Side-chain changes in an antibody Fv against secondary thiamine-phosphate synthase

The starting design is an antibody Fv modelled against a bacterial secondary thiamine-phosphate synthase. Its heavy chain sits on a target helix and the loop leading into it, while its light chain rests on a second loop. All structures and outcomes here come from computation, not from measured affinities.

Target sequence: MAHVEKLTIHTSGKKTYEITDKVQNIVARSGINTGVATVFIQHTSASLIIYENADPTARVDLENFFDKLVPENLPYFTHTYEGADDMPSHIRMVLTRTSETIPIVDGRLCLGTWQGIFVFEHRRCEHSRSIVVCVM

Starting design: VH: QVQLVQSGAEVKKPGSSVKVSCKASGYTFSLRAMHWVRQAPGQGLEWMGEIFAYYDEADYNQRFKGRVTITADESTSTAYMELSSLRSEDTAVYYCARDNGGFVYAFDIWGQGTLVTVSS VL: DIVMTQTPLSLSVTPGQPASISCRSSQSLVYDKGKSQLHWYLQKPGQSPQLLIYEASNRFSGVPDRFSGSGSGTDFTLKISRVEAEDVGVYYCMQNINKPFTFGQGTKLEIK

Here is the predicted structure of the unmutated complex.
């Protein structure tokens, strides 16, 4: 039987926000020892990544890289009426992932020692982001 | 020069709290994690937790669950460790230590230590 | 929690002679590319700890080359090729592969 829970993650700007423990807590509440967790973000301007969580400077560098990779106000953007960060946020989401699938072994997410699950916020203002976790 | 300077020794009664400060200089404070390690008299070293100021993210040794709070103030480049509900066994020297960043989380710079004595 | 066990707990060495300290972990400390997350510190009398060796075998800046580290996985060794008076203190190994980070009990080195 599938176990489904929803997370709300509050973000404040274009950064990465680790949710690994929140997802693991959902897996624990499911009682499923061997299976799969699917993490899905219900937005078009924020995304998910599996990324290194041991040295947080790796996140700082990733965030700065994306700011340079997808600048605001590029001259060929025609979708502009929803703010300067809106079209870049969609592009960043397409370049990253909207879902992550992680195996479960012995009731735990089968992540490497220094792997974490992160929300990657692509808009500059505060947001509440909805994430659905399905364990089966 | 990279330097970590801690607040002075404190004498506390059981049941009270202590807040130890650690002022950093000579590097970008927010981009290196700060750790807290304590050492009871004649004993070994015990990791208490850490903070990465850029994200305001702290992690704790579960042994101290609910009693330790680690914070940082970027404007003053100062980290704080607060330990509540003090007991006599919390008598120890408390160190702050910077991790070396990059590839390895080893503690390359340590503060001078702060003696906290808990006695009735 | 990963338990770190040091042997011996106390060591008395004639100046100029070698010294060897062992550290064993209850779990593998290997993360990536075979690197082990094991570090060595020296706490001289009345001082804060100082980093000697990181990732099992790399000397930290300013550490004399008479200090060397070896081992991988669960068994590690710190060696001092020729002990000097300034080497007196307590040596600690530490793992940081999993939180909480944990230290060995320490090895006190004395000159006889």
């Amino acid at each position: 039987m599938a176990h489904v829970e929803k997370l709300t993650i509050h973000t404040s700007g274009k950064k990465t926000y680790e949710i690994t423990d929140k997802v693991q807590n959902i897996v624990a509440r499911s009682g499923i020892n061997t299976g799969v967790a699917t993490v899905f973000i219900q937005h078009t301007s924020a995304s998910l990544i599996i990324y290194e969580n041991a040295d947080p400077t790796a996140r700082v560098d990733l965030e700065n890289f994306f700011d340079k990779l997808v600048p605001e106000n590029l001259p060929y953007f025609t979708h502009t009426y929803e703010g300067a960060d809106d079209m870049p946020s969609h592009i960043r989401m397409v370049l990253t992932r909207t879902s992550e699938t992680i195996p479960i072994v012995d009731g735990r997410l089968c992540l490497g020692t220094w792997q974490g699950i992160f929300v990657f916020e692509h808009r500059r203002c505060e947001h509440s982001r909805s994430i659905v976790v399905c364990v089966m | 020069q990279v330097q970590l300077v801690q607040s002075g020794a404190e004498v506390k009664k059981p049941g009270s709290s202590v807040k130890v400060s650690c002022k950093a200089s000579g590097y970008t404070f927010s981009l290196r994690a700060m750790h807290w390690v304590r050492q009871a008299p004649g004993q070994g070293l015990e990791w208490m937790g850490e903070i990465f100021a850029y994200y305001d993210e702290a992690d704790y040794n579960q042994r101290f669950k609910g009693r330790v709070t680690i914070t940082a103030d970027e404007s003053t480049s100062t980290a704080y460790m607060e330990l509540s509900s003090l007991r006599s066994e919390d008598t120890a020297v408390y160190y702050c230590a910077r991790d070396n960043g990059g590839f390895v989380y080893a503690f390359d710079i340590w503060g001078q230590g702060t003696l906290v004595t808990v006695s009735s | 929690d990963i338990v770190m066990t040091q042997t011996p707990l106390s060591l008395s060495v004639t100046p100029g002679q070698p010294a060897s300290i062992s550290c064993r972990s209850s779990q593998s400390l290997v993360y990536d590319k075979g690197k082990s997350q094991l570090h060595w510190y020296l706490q001289k009398p009345g001082q804060s700890p100082q980093l000697l060796i990181y990732e099992a075998s790399n000397r930290f800046s300013g550490v004399p080359d008479r200090f060397s580290g070896s081992g991988s996985g669960t068994d590690f060794t710190l060696k001092i090729s020729r002990v000097e008076a300034e080497d007196v203190g307590v040596y600690y190994c530490m793992q940081n592969i999993n939180k909480p980070f944990t230290f060995g009990q320490g090895t006190k080195l004395e000159i006889k």

Binder residues carry H: for the heavy chain or L: for the light chain, and target residues have no prefix. Numbering runs sequentially along each chain rather than following an antibody scheme.

On the helix, H:Phe52 of CDR-H2 covers Pro56, Thr57 and Val60, with H:Leu31 and H:Tyr54 also touching Val60. H:Tyr55 lies along the helix and reaches Lys15 on a nearby strand, and H:Glu57 forms a salt bridge with Arg59. CDR-H3 hydrogen bonds to the loop at Ala54 and Asp55. At the second loop, L:Tyr31, L:Gln37 and L:Ile97 gather around Trp114. This design is our first reference, meaning the best so far, to which each new change is applied.

Design 1. When leucine in place of H:Ala33 is modelled, the complex is predicted to be stabilized. Alanine at this CDR-H1 position makes no lasting contact, whereas leucine reaches Pro56, and H:Glu57 gains a salt bridge with Lys15. The longer nonpolar side chain probably fills space against the proline ring. This design becomes the reference.

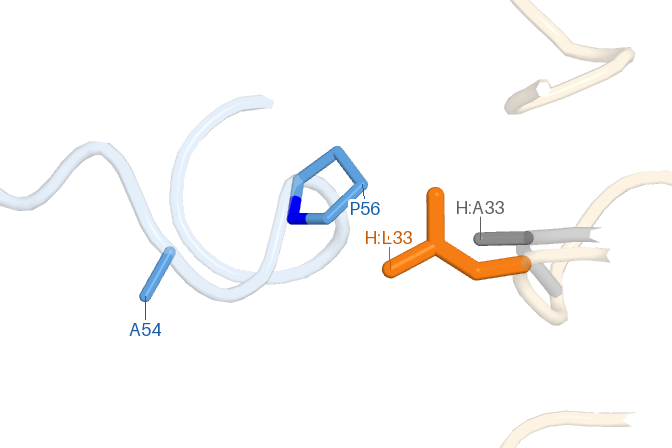
Leucine in place of H:Ala33 near Ala54 and Pro56, with the old side chain gray, the new one orange and target residues blue. Each close-up shows one of several predicted models, with close polar atoms joined by dashes; the discussion ignores those that don't recur across predictions.

Design 2. If we introduce lysine in place of H:Glu57, we expect looser binding. Glutamate pairs with Lys15 and Arg59, while lysine finds no steady partner. The likely cost is putting a positive charge beside positive target residues, which a new backbone hydrogen bond from H:Phe103 to Asp55 does not offset. We keep glutamate.

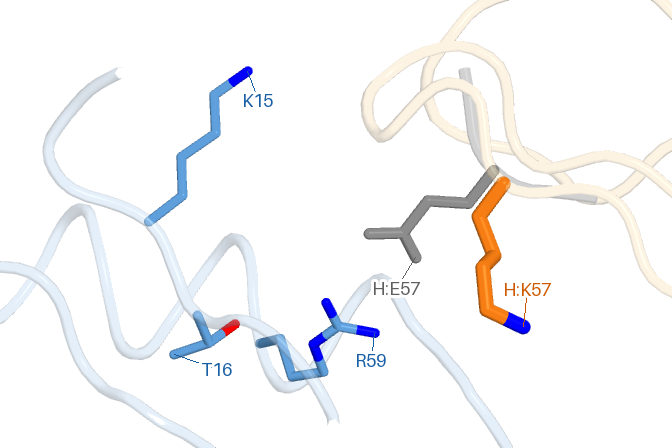
Lysine in place of H:Glu57, with Lys15, Thr16 and Arg59.

Design 3. Between the reference and a variant with glycine in place of H:Phe103 and arginine in place of H:Tyr105, the better predicted binder is the variant. In CDR-H3, H:Gly103 trades the phenyl ring's contacts with the target's Glu52 and Trp114 for a backbone hydrogen bond to Asp55, while H:Gly102 loses its own. H:Arg105 keeps the tyrosine's hydrogen bond to the Ala54 backbone but not its other contacts. These contacts do not readily explain the gain, and neither change can be credited alone. Both enter the reference.

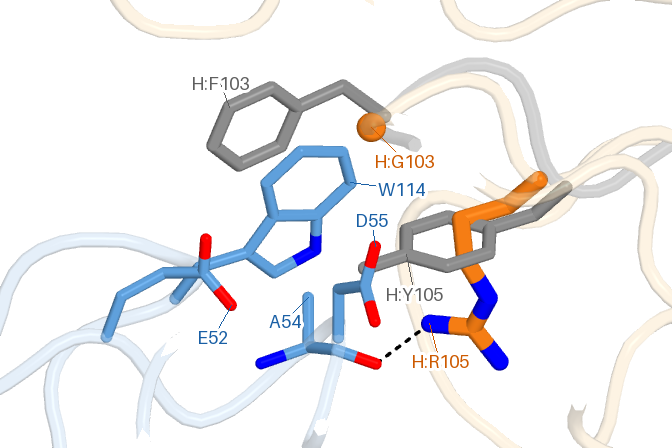
Glycine in place of H:Phe103 and arginine in place of H:Tyr105, with the target's Glu52, Ala54, Asp55 and Trp114.

Design 4. Given methionine in place of H:Phe52 and histidine in place of H:Gly103, the Fv is predicted to bind far less readily. Methionine holds Pro56 but lets go of Thr57 and Val60, and H:Glu57 loses Lys15. Histidine adds contacts, lying against the target's Glu52 and Trp114 and hydrogen bonding to the former. Poorer coverage of the helix may outweigh these, though the two changes cannot be separated. Neither is kept.

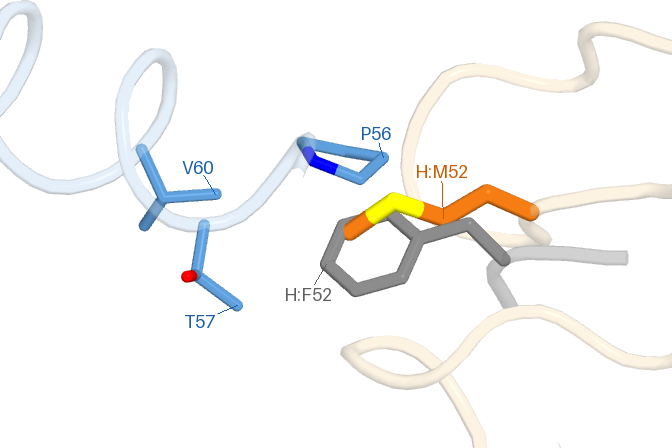
Methionine in place of H:Phe52, with Pro56, Thr57 and Val60.

Design 5. Aspartate in place of H:Tyr55 is predicted to be highly detrimental to binding, relative to the reference. Tyrosine lies against Lys15, Pro56, Arg59, Val60 and Glu63, and hydrogen bonds to Glu63 and the Val60 backbone. The variant cannot be placed reliably, so its contacts are unknown. Aspartate is presumably too short to span this surface and may repel Glu63. The reference stands.

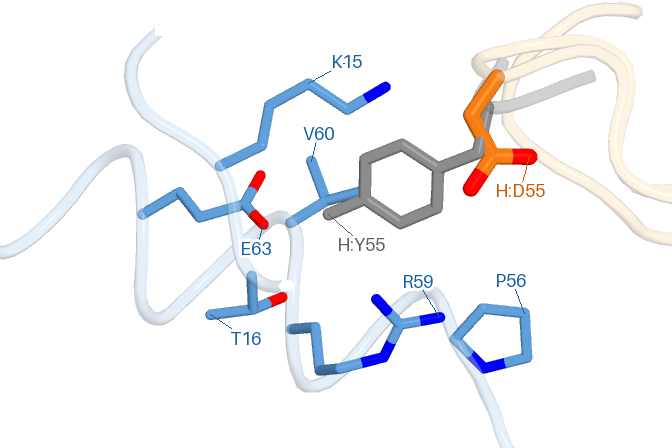
Aspartate in place of H:Tyr55, with Lys15, Pro56, Arg59, Val60 and Glu63.

Design 6. If we put arginine in place of L:Lys35, predicted binding is essentially untouched. Neither side chain at this CDR-L1 position engages the target steadily, and the charge is preserved. The reference keeps lysine.

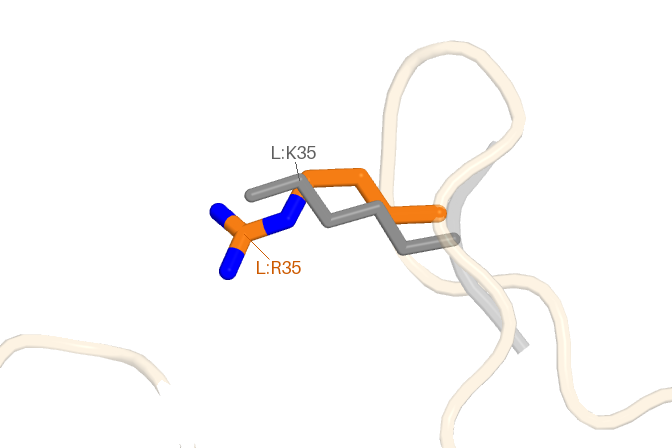
Arginine in place of L:Lys35, with no target residue near enough to draw.

Design 7. When arginine in place of H:Gly102 and leucine in place of L:Ile97 are modelled, the complex's predicted stability is about the same. Arginine, like glycine, only grazes Asp55. In CDR-L3, leucine preserves the contact with Thr113 and the backbone hydrogen bond to Trp114, and also leans on Trp114, without evident benefit. Neither change is carried forward.

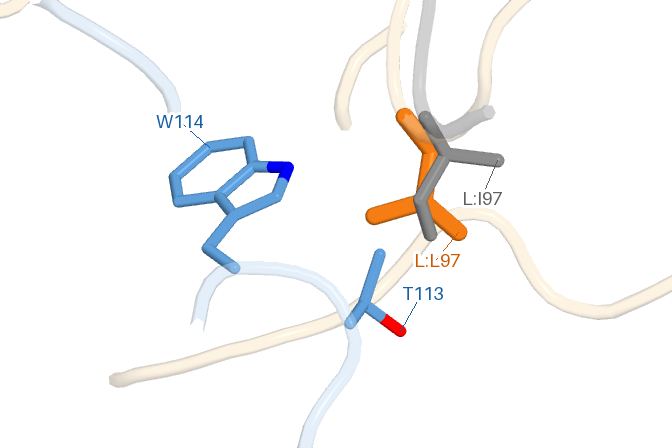
Leucine in place of L:Ile97, with Thr113 and Trp114.

Design 8. If we introduce arginine in place of H:Tyr55 and valine in place of L:Ile97, we expect much looser binding. No trustworthy arrangement of the complex emerges. Exchanging the tyrosine ring for a positive charge near Lys15 and Arg59 is a plausible cause, but the shorter valine beside Thr113 may contribute. The reference is unchanged.

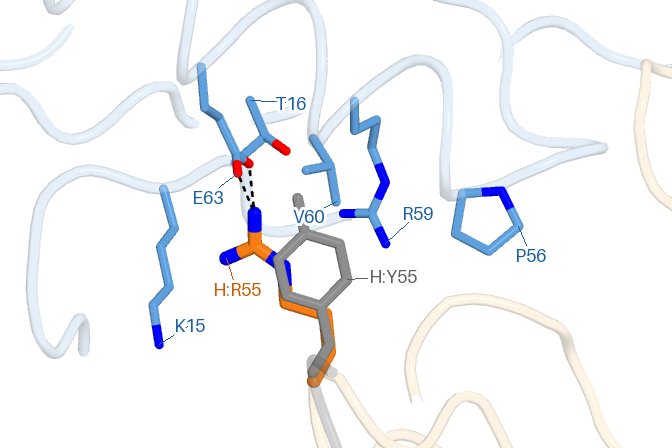
Arginine in place of H:Tyr55, with Lys15, Pro56, Arg59, Val60 and Glu63.

Design 9. Between the reference and a variant with threonine in place of L:Ile97, the better predicted binder is the reference. Isoleucine rests on Thr113 and hydrogen bonds through its backbone to Trp114, whereas threonine merely brushes both. Elsewhere, H:Tyr55 loses Pro56 and H:Gly102 regains its bond to Asp55. A larger, nonpolar side chain seems to help seat CDR-L3, so isoleucine stays.

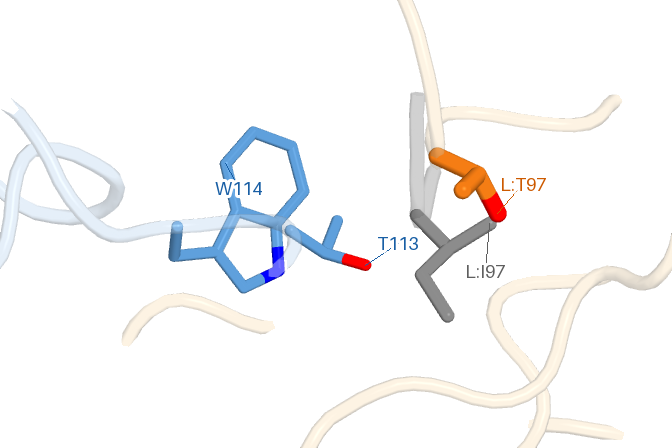
Threonine in place of L:Ile97, with Thr113 and Trp114.

Design 10. Given threonine in place of H:Phe52, the Fv is predicted to bind less readily. Threonine reaches Pro56 but not Thr57 or Val60. Although H:Tyr54 picks up Lys15, H:Glu57 leaves it for a hydrogen bond to the Glu18 backbone, bringing like charges close. L:Gln37 and L:Ile97 also lose their hold on Trp114. The phenyl ring may therefore help position the whole Fv, and we retain it.

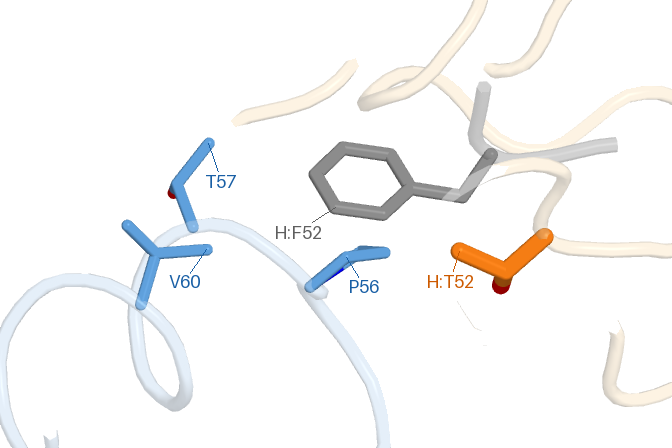
Threonine in place of H:Phe52, with Pro56, Thr57 and Val60.

Design 11. Glutamine in place of H:Tyr55, together with valine in place of L:Tyr31, is predicted to be highly detrimental to binding. The changes remove an aromatic ring from the helix and another from Thr113 and Trp114, and the modelled complex is too uncertain to interpret. Lost packing is a reasonable explanation, but we cannot divide it between the sites. Both tyrosines stay.

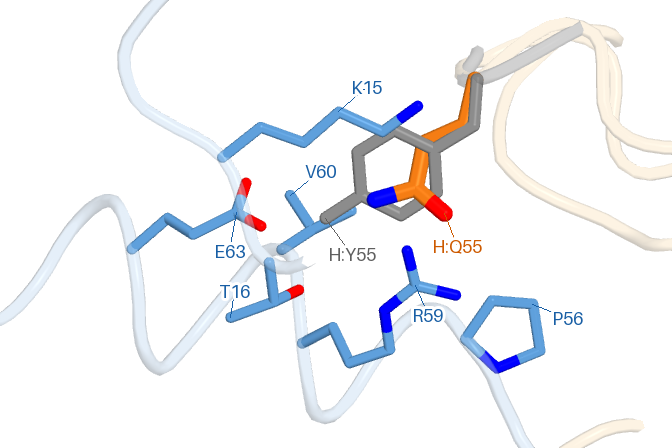
Glutamine in place of H:Tyr55, with the variant laid onto the reference pose beside Lys15, Pro56, Arg59, Val60 and Glu63.

Design 12. If we put tryptophan in place of H:Phe52, predicted binding is severely compromised. The variant has no dependable placement from which to read contacts. Its larger ring may not fit where phenylalanine meets Pro56, Thr57 and Val60, so being aromatic is apparently not enough. The reference stands.

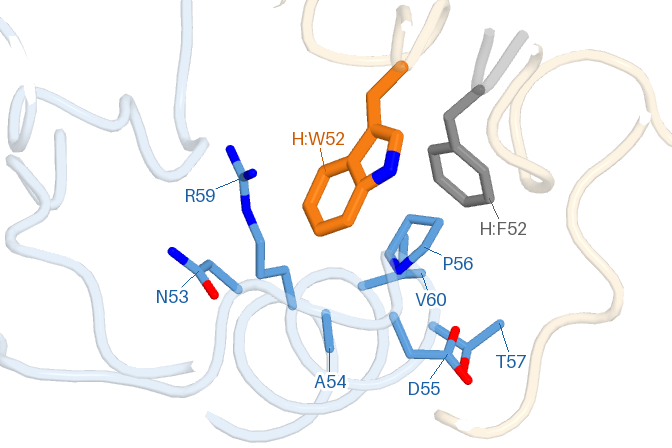
Tryptophan in place of H:Phe52, with target residues including Asp55, Pro56, Thr57 and Val60.

Design 13. When leucine in place of L:Ile97 is modelled alone, the complex's predicted stability is essentially unaffected. Leucine matches isoleucine in size and nonpolar character, and keeps both the Thr113 contact and the backbone bond to Trp114. This suggests that the arginine in design 7 is also roughly neutral. The reference keeps isoleucine.

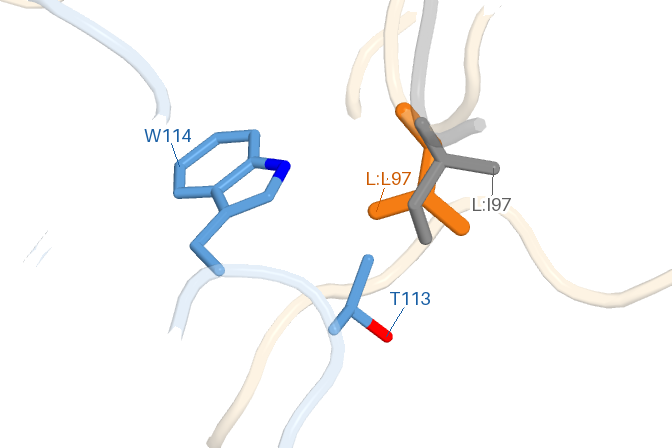
Leucine in place of L:Ile97, beside Thr113 and Trp114.

Design 14. If we introduce threonine in place of H:Gly101, we expect tighter binding. Glycine in CDR-H3 hardly reaches Asp55, whereas threonine settles against Pro56 and Thr57. H:Gly102 recovers its backbone bond to Asp55, L:Tyr31 extends to Gly112, and L:Ile97 packs against Trp114. The branched side chain probably fills space at the start of the helix and may steady its own loop. This design becomes the reference.

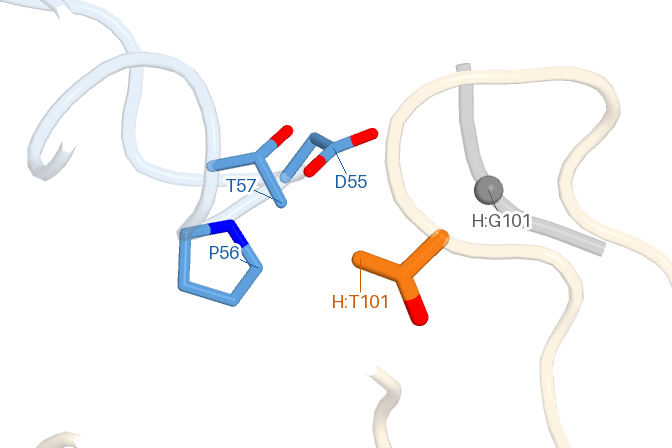
Threonine in place of H:Gly101, with Asp55, Pro56 and Thr57.

Design 15. Between the reference and a variant with arginine in place of H:Glu57, the reference is the better predicted binder. Arginine forms a salt bridge with Glu18 but gives up those with Lys15 and Arg59. Meanwhile, H:Tyr54 gains contact with Lys15 and L:Ile97 loses Thr113. As with lysine, a positive charge seems ill suited here, even when it finds a partner. Glutamate stays.

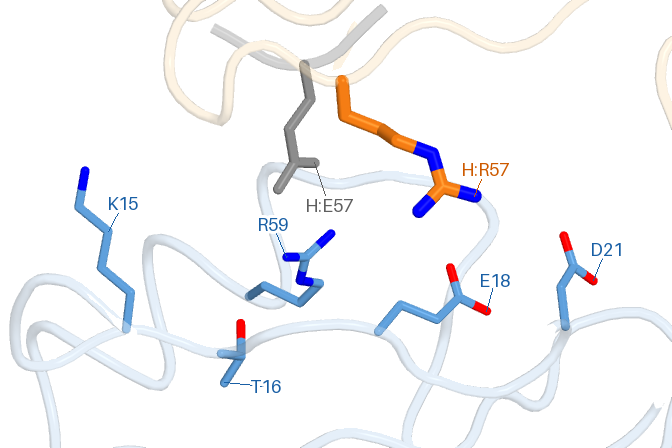
Arginine in place of H:Glu57, with Lys15, Glu18, Asp21 and Arg59.

The best overall is design 14, which carries H:Leu33, H:Thr101, H:Gly103 and H:Arg105. It is predicted to bind far better than the starting design, and its interface is modelled with confidence.

Final design: VH: QVQLVQSGAEVKKPGSSVKVSCKASGYTFSLRLMHWVRQAPGQGLEWMGEIFAYYDEADYNQRFKGRVTITADESTSTAYMELSSLRSEDTAVYYCARDNTGGVRAFDIWGQGTLVTVSS VL: DIVMTQTPLSLSVTPGQPASISCRSSQSLVYDKGKSQLHWYLQKPGQSPQLLIYEASNRFSGVPDRFSGSGSGTDFTLKISRVEAEDVGVYYCMQNINKPFTFGQGTKLEIK

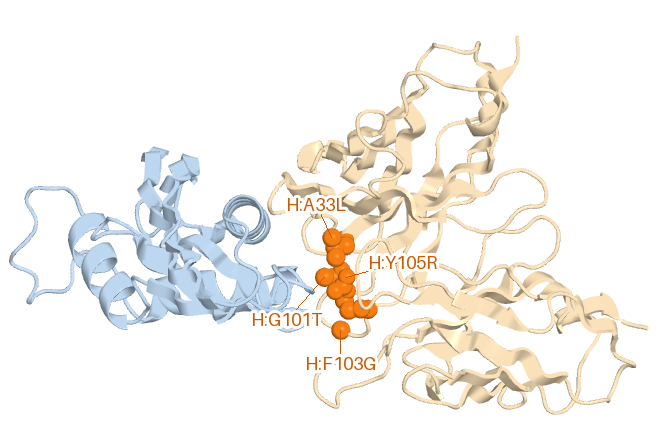
The whole final complex, with the target pale blue, the binder pale orange and side chains that differ from the start as orange spheres.

Against this target, the predictions favor close coverage of the helix at Pro56, Thr57 and Val60. Nonpolar H:Leu33 and compact, branched H:Thr101 reach surface that alanine and glycine miss. H:Phe52 appears to need its particular size, since threonine and tryptophan both fare worse. H:Tyr55 supplies a broad ring and hydrogen bonds, and every design lacking it fares far worse, although only aspartate is tested alone. Beside Lys15 and Arg59, the preferred charge is the negative one of H:Glu57.

At the loops, the predictions favor H:Gly103 and H:Arg105 as a pair near Ala54 and Asp55, and a sizeable aliphatic side chain, L:Ile97 or leucine, against Thr113 and Trp114. L:Tyr31 and L:Gln37 also cover Trp114, though their individual contributions are untested. The predictions argue against a positive charge in place of H:Glu57, a small polar residue in place of L:Ile97, and replacing H:Phe52 or H:Tyr55.